A surface that mixes exposed hydrophobic side chains with many glutamates poses two chemical problems: a binder must cover the nonpolar groups without stranding the charges away from water. The site on this target, endoribonuclease YbeY from Bdellovibrionales, is such a surface, built from strands, their flanking loops and a helix.

Target sequence: MEILFVNKTKTEIPETFLMDWSEAIVSSLVERDVLIPSEVEELVAVFVDEEKIRELNLNFRSKDKATDVLSFAPVEESSLGELVFCIEVIRENAKEHKLSFEQELAYMYLHGVLHLLGFEHETNEEDAKEMFDLQDSIFENLSGQFF

Starting minibinder, with 68 residues and two helices: RRRRRRRRRRRIRRKLRRLGRKGRRVFRKLERLASGDSAEPPEEREERFGFYLMIYEEILEDLRKLLQ

In silico complex, binder last:
Amino acid sequence: MEILFVNKTKTEIPETFLMDWSEAIVSSLVERDVLIPSEVEELVAVFVDEEKIRELNLNFRSKDKATDVLSFAPVEESSLGELVFCIEVIRENAKEHKLSFEQELAYMYLHGVLHLLGFEHETNEEDAKEMFDLQDSIFENLSGQFF
Amino acid sequence: RRRRRRRRRRRIRRKLRRLGRKGRRVFRKLERLASGDSAEPPEEREERFGFYLMIYEEILEDLRKLLQ
Repeated sequence: MEILFVNKTKTEIPETFLMDWSEAIVSSLVERDVLIPSEVEELVAVFVDEEKIRELNLNFRSKDKATDVLSFAPVEESSLGELVFCIEVIRENAKEHKLSFEQELAYMYLHGVLHLLGFEHETNEEDAKEMFDLQDSIFENLSGQFF
Repeated sequence: RRRRRRRRRRRIRRKLRRLGRKGRRVFRKLERLASGDSAEPPEEREERFGFYLMIYEEILEDLRKLLQ
């Protein structure tokens, strides 16, 4: 699965890091028998500033407030969809969680991918626990390779 | 010298084919978003169209660089 980048900010994005992280996540999901449709070839990662994310949230409010990652269902079957990240939100969350920018981005990206795969955390506590347990297990297992 | 030129031409052809495939995938998304067949609001379609348009512009720049 390829990442297509859209950077609407002046901040440089660690694209190679995120591509390597995404590849590792996909391998981990396959090992855990989590199905990724075979027709999926790509995902779009969009980076925006606070002004833009605020505009998007006002206009397209179907949002997961717990993670600050905006997602769009795929336009067609060769895509997993689009994930929209706010640079300032990543920085604030990293500071709060005592993580580097890359660590926080990696965590938020993993969450976004699981959400696009159909995992939920707003419907009931059992589904939320399943999603976060999977998410945290993957992040913990892969952290030694990346961090 | 003749072997270097042949290897360079093969690299250029592979890059052109890869960019061509990526361009066709991106163009399909532009078409789907422009058609208005989805249930999403027009403003959302326009924003997402902009994402893929930026990607397409990058493909054109990559093509331009191959000719240098």

Every structure here is computed, and effects on binding are judged from those models, not measured. Each mutant is made from the parent sequence, meaning the best design so far, and compared with it.

## Mutant 1: R14K, K22G, E61A

In the binder's first helix, K22 forms a salt bridge with target E2 and lies against target L4. Binder R14 and E61 make no lasting contact. Predicted affinity after R14K, K22G and E61A is reduced. The binder shifts, and G22 only grazes target L4, F5, V6 and V44. Glycine's missing side chain and poor helix propensity are plausible causes, though its effect is not isolated.

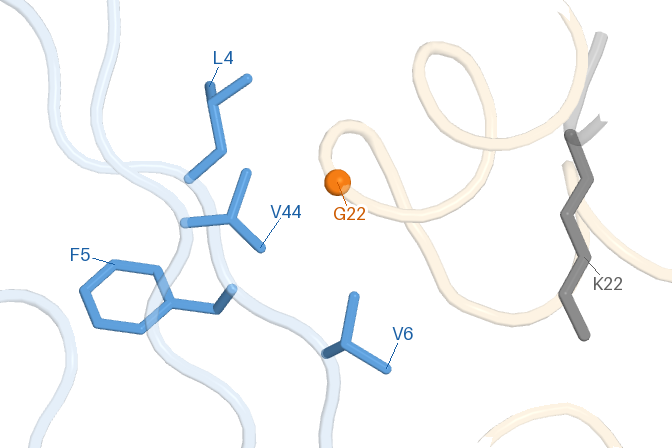
K22G beside target L4, F5, V6 and V44, with the old binder laid onto the new pose (old side chain gray, new residue orange, target residues blue). The close-ups each come from a single predicted structure, whose polar contacts are dashed; a bond that most other predictions lack is treated as absent in the text.

## Mutant 2: M54F, E58Q

In the binder's second helix, M54 rests on target V6 and K8, while E58 brushes target F5. Together, M54F and E58Q are predicted to strengthen binding, and this becomes the parent sequence. In a shifted pose, F54 meets target K8, V48 and K52, with a backbone hydrogen bond to K8, and Q58 lies along target V6, N7 and K8. Either mutation could help by covering more surface.

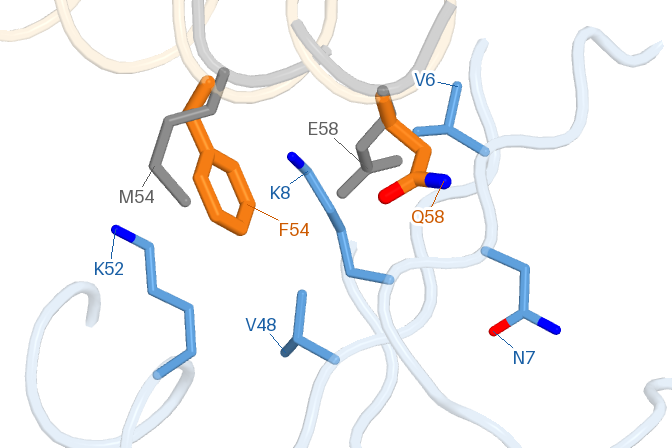
M54F and E58Q with target V6, N7, K8, V48 and K52, the old binder laid onto the new pose.

## Mutant 3: R25E, K29E, F54L

On the first helix, binder R25 pairs with target E41 and E42, and binder K29 with target E42 and E76. Binder F54 contacts target K8, V48 and K52. R25E, K29E and F54L leave the modelled hold far looser. No reliable pose emerges. Placing carboxylates opposite glutamates probably turns attraction into repulsion, although F54L may contribute.

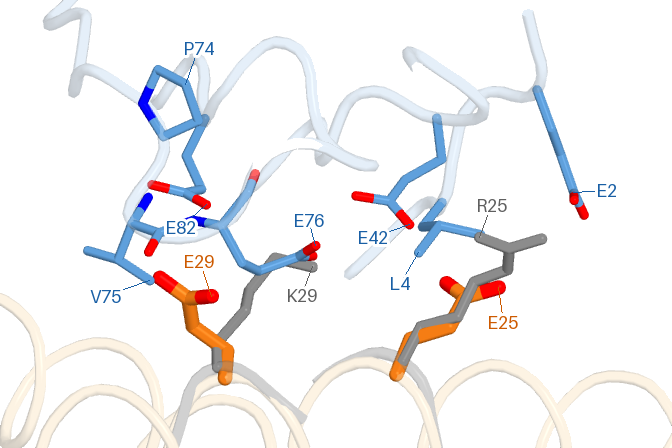
R25E and K29E laid onto the earlier pose, near target E2, E42, E76 and E82.

## Mutant 4: L33Q, R48V

Binder L33 touches V75 in a target loop. Binder R48, on the second helix, lies against target F60 and F72, hydrogen-bonds to the target A73 backbone and pairs with target E82. Computed affinity after L33Q and R48V falls sharply. The binder cannot be placed with confidence. Valine lacks arginine's reach and charge, and glutamine probably suits a nonpolar partner less than leucine does.

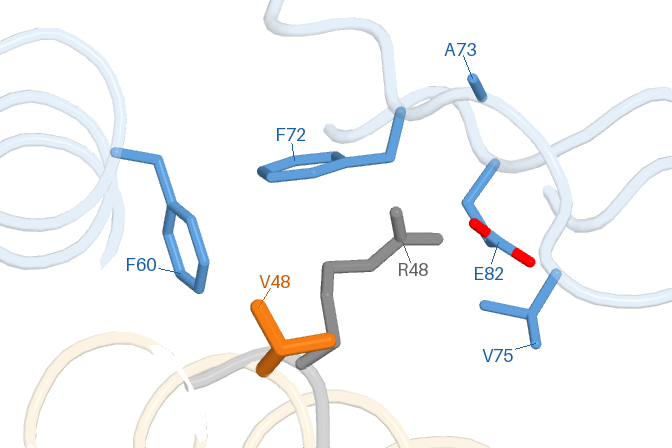
R48V with target F60, F72, A73, V75 and E82.

## Mutant 5: R48Q, Q58E

Binder R48 spans the target's aromatic patch and E82, while binder Q58 follows target V6, N7 and K8. R48Q with Q58E is expected to weaken binding. Q48 only skims target F60, A73 and V75, and binder E58 has no steady partner, not even the oppositely charged target K8. Lost contact at either position could explain the decline.

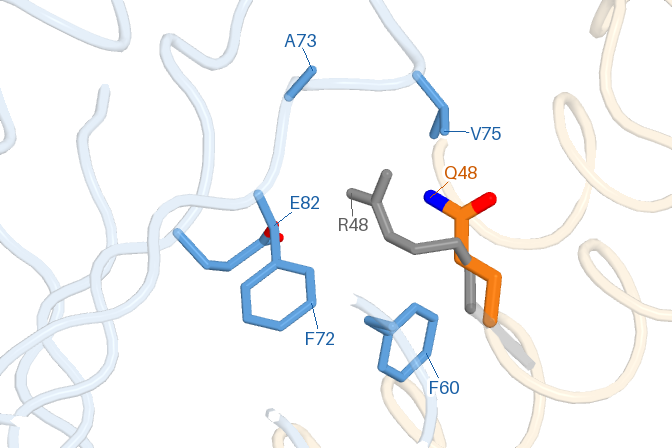
R48Q with target F60, F72, A73, V75 and E82.

## Mutant 6: R28E, I55Q

Binder R28, on the first helix, rests on target E76 and hydrogen-bonds to target S78. Binder I55, on the second, covers target V6 and V46. R28E and I55Q leave the predicted grip much looser. With no trustworthy pose, we can only infer why: one mutation brings negative charge to an acidic loop, and the other puts an amide against nonpolar strand residues.

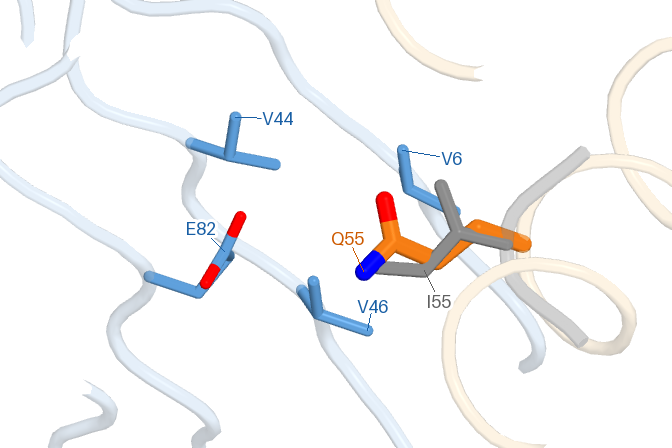
I55Q with target V6, V44, V46 and E82.

## Mutant 7: R48L, Q58W

Binder R48 engages target F60, F72, A73 and E82, and binder Q58 meets target V6 through K8. Modelled affinity after R48L and Q58W is greatly reduced. L48 keeps only target F60, and W58 scarcely reaches target L4 and V6. Leucine apparently cannot stand in for arginine's polar interactions, and tryptophan's bulk does not bring closer packing.

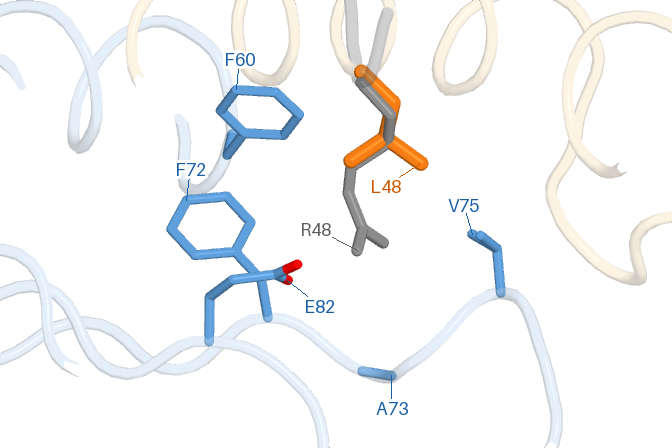
R48L with target F60, F72, A73, V75 and E82.

## Mutant 8: E40L, E47L, F54M

Binder E40, in the connecting loop, grazes target V75. Binder E47 lies on N59 and F60 of a target helix, and binder F54 on target K8, V48 and K52. E40L, E47L and F54M strengthen predicted binding, and all are carried into the new parent sequence.

Both leucines keep their predecessors' partners, the restored M54 touches target K8 and K52, and binder I59 now reaches target V6. Leucine at 47 plausibly suits an aromatic neighbour better than a carboxylate does, but no single mutation can take the credit.

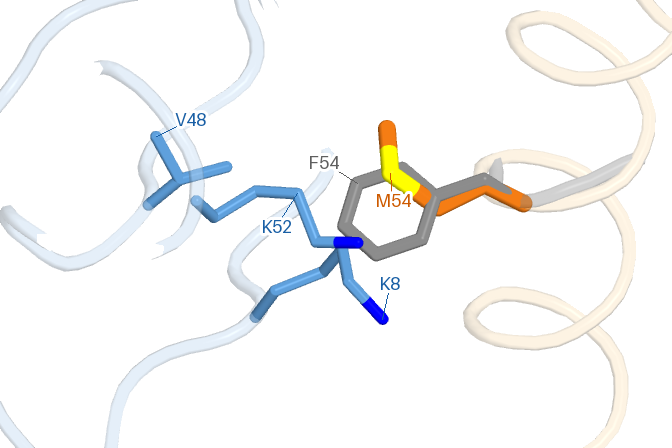
F54M with target K8, V48 and K52.

## Mutant 9: R25L, R48E

Binder R25 forms salt bridges with target E41 and E42, as binder R48 does with target E82. R25L and R48E leave the computed hold far looser. The model finds no dependable pose. Neither replacement can keep those salt bridges, and glutamate at 48 probably repels target E82.

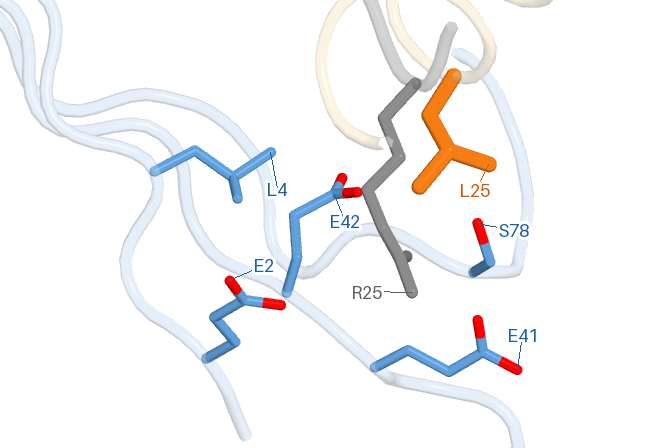
R25L laid onto the earlier pose, with target E2, L4, E41, E42 and S78.

## Mutant 10: L47P, Y52K

On the second helix, binder L47 contacts target N59 and F60, while binder Y52 rests on target V75 and hydrogen-bonds to target E82. Expected affinity after L47P and Y52K drops steeply. The binder's placement is uncertain. Proline lacks the backbone NH used in helical hydrogen bonds, and lysine lacks tyrosine's flat packing surface, so either may be responsible.

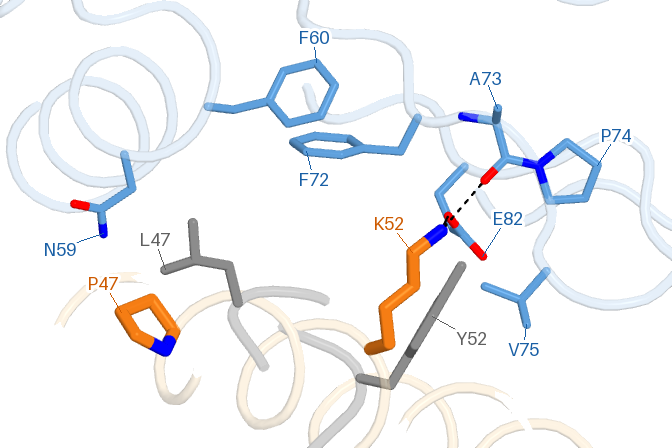
Y52K and L47P with target N59, F60, F72, V75 and E82.

## Mutant 11: R32I, L47M, I55T

Binder R32 touches target E76 and pairs with target E77. Binder L47 meets target N59 and F60, and binder I55 covers target V6 and V46. R32I, L47M and I55T are predicted to weaken binding greatly. In a shifted pose, I32 contacts target V75 and E76, M47 contacts target L56, F60 and F72, and T55 hardly touches target V6. The lost salt bridge and thinner strand coverage may outweigh the new packing.

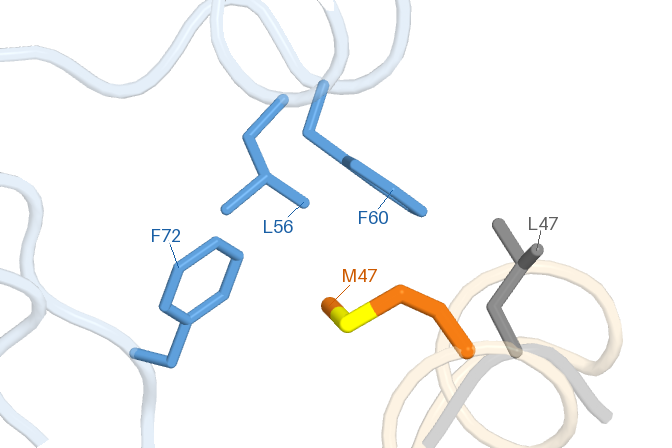
L47M with target L56, F60 and F72, the old binder laid onto the new pose.

## Mutant 12: E43R, I55L

Binder E43 has no stable contact, whereas binder I55 sits on target V6 and V46. E43R and I55L leave the modelled hold about as it was, so the parent sequence stays. Binder R43 remains unengaged, and L55 covers the same valines, suggesting that a similarly sized hydrophobic residue serves here.

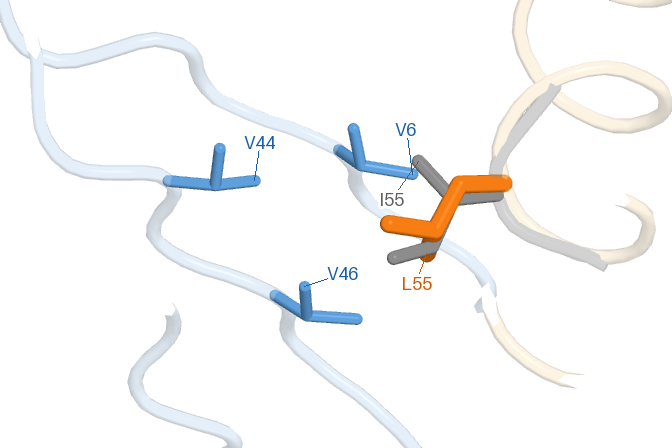
I55L with target V6, V44 and V46.

## Mutant 13: R48Y, Y52W, I55G

Binder R48 and Y52 both engage target E82, and binder I55 covers target V6 and V46. Predicted affinity after R48Y, Y52W and I55G is much lower. No convincing pose is found. The larger rings may disrupt the arrangement around target E82, while glycine removes packing and may destabilize the helix.

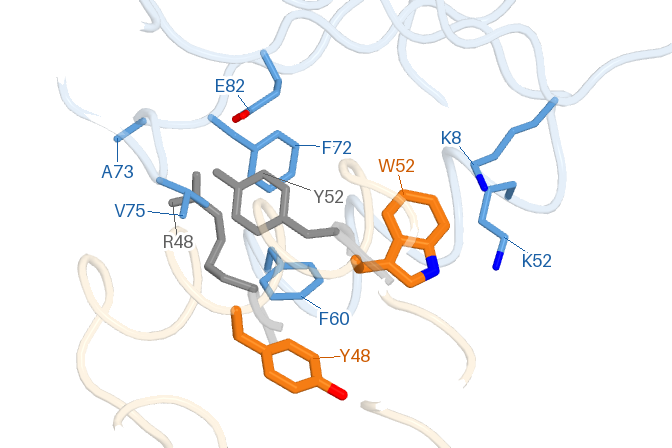
Y52W and R48Y with target F60, F72, A73, V75 and E82.

## Mutant 14: V26A, S38V

Neither V26 in the binder's first helix nor S38 in its loop touches the target consistently. V26A and S38V leave computed binding essentially unchanged and are not kept. V38 gains contact with target V75 while binder L33 loses it, so the changes may cancel.

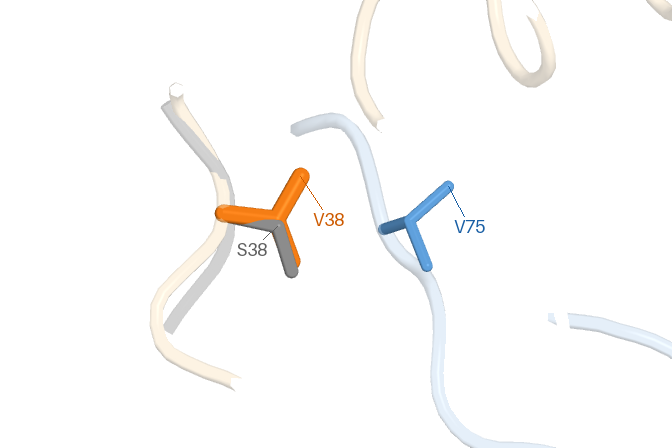
S38V with target V75.

## Mutant 15: R8E, I55L, I59V

Binder R8 makes no lasting contact. Binder I55 covers target V6 and V46, and binder I59 also touches that V6. R8E, I55L and I59V leave the expected grip much as it was, and the parent sequence stands. L55 retains both valines while binder V59 loses contact, suggesting that packing from position 59 is dispensable.

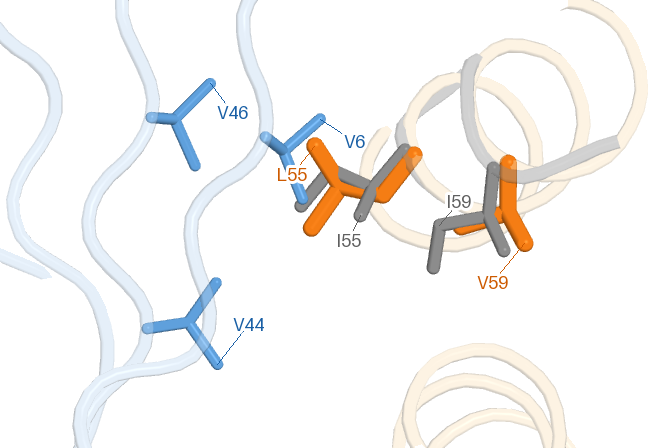
I55L and I59V with target V6, V44 and V46.

## Mutant 16: K29Y, Y52K

Binder K29 pairs with target E42 and E76, binder Y52 hydrogen-bonds to target E82, and both touch target V75. K29Y and Y52K severely weaken modelled binding. The pose shifts, Y29 keeps only target V75, and binder K52 forms a salt bridge with target E82. That new pairing apparently cannot make up for the lost ones and the missing ring at binder position 52.

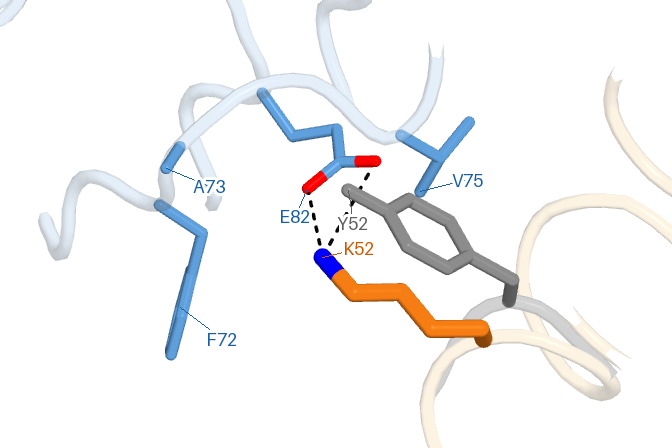
Y52K with target F72, A73, V75 and E82.

## Mutant 17: L33I, I59P

Binder L33 touches target V75, and binder I59 touches target V6. L33I and I59P leave the predicted hold far looser. Binder I33 keeps its partner, while P59 has none. Since valine at 59 loses the same contact without evident cost, helix distortion by proline is the likelier explanation.

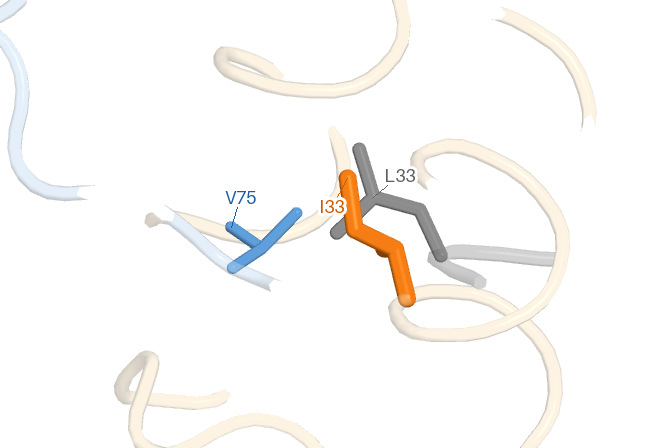
L33I with target V75.

## The resulting design

Mutant 8 is the best overall, with far better predicted binding than the start. It differs from the start by E40L, E47L and E58Q, position 54 having returned to methionine.

Final sequence: RRRRRRRRRRRIRRKLRRLGRKGRRVFRKLERLASGDSALPPEERELRFGFYLMIYEQILEDLRKLLQ

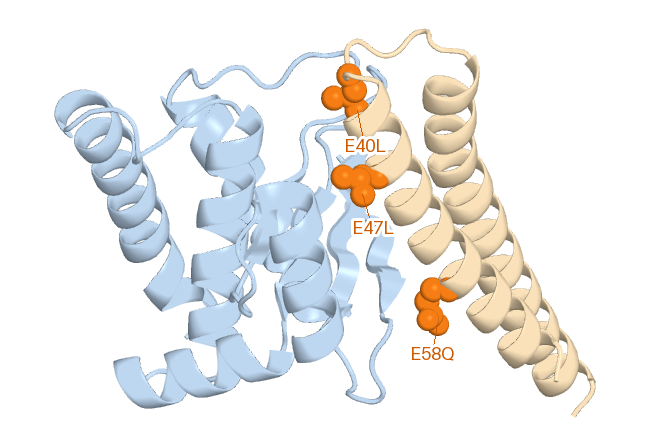
The final complex, with the target pale blue, the binder pale orange and the side chains changed by E40L, E47L and E58Q as orange spheres.

## What this target wants

The predictions favor a second helix that covers the target's nonpolar surface. Binder L47 meets target F60, the unmutated binder F51 lies among target L56, F60, F72 and V84, and isoleucine or leucine at 55 covers target V6 and V46. Binder M54 and a neutral Q58 extend the interface around target K8.

Where hydrophobic surface meets charge, the models favor side chains that handle both: binder R48 and Y52 pack while bonding to target E82. Along the first helix they favor long, positive side chains, with binder R21, R25, K29 and R32 pairing with target glutamates, and binder K22 and R28 adding packing and hydrogen bonds.

Because the mutations always come in groups, these individual roles remain inferences. The predictions argue against replacing binder R48 or Y52, facing the target's glutamates with acidic residues, putting small or polar residues at binder position 55, and introducing proline or glycine into the contacting helices.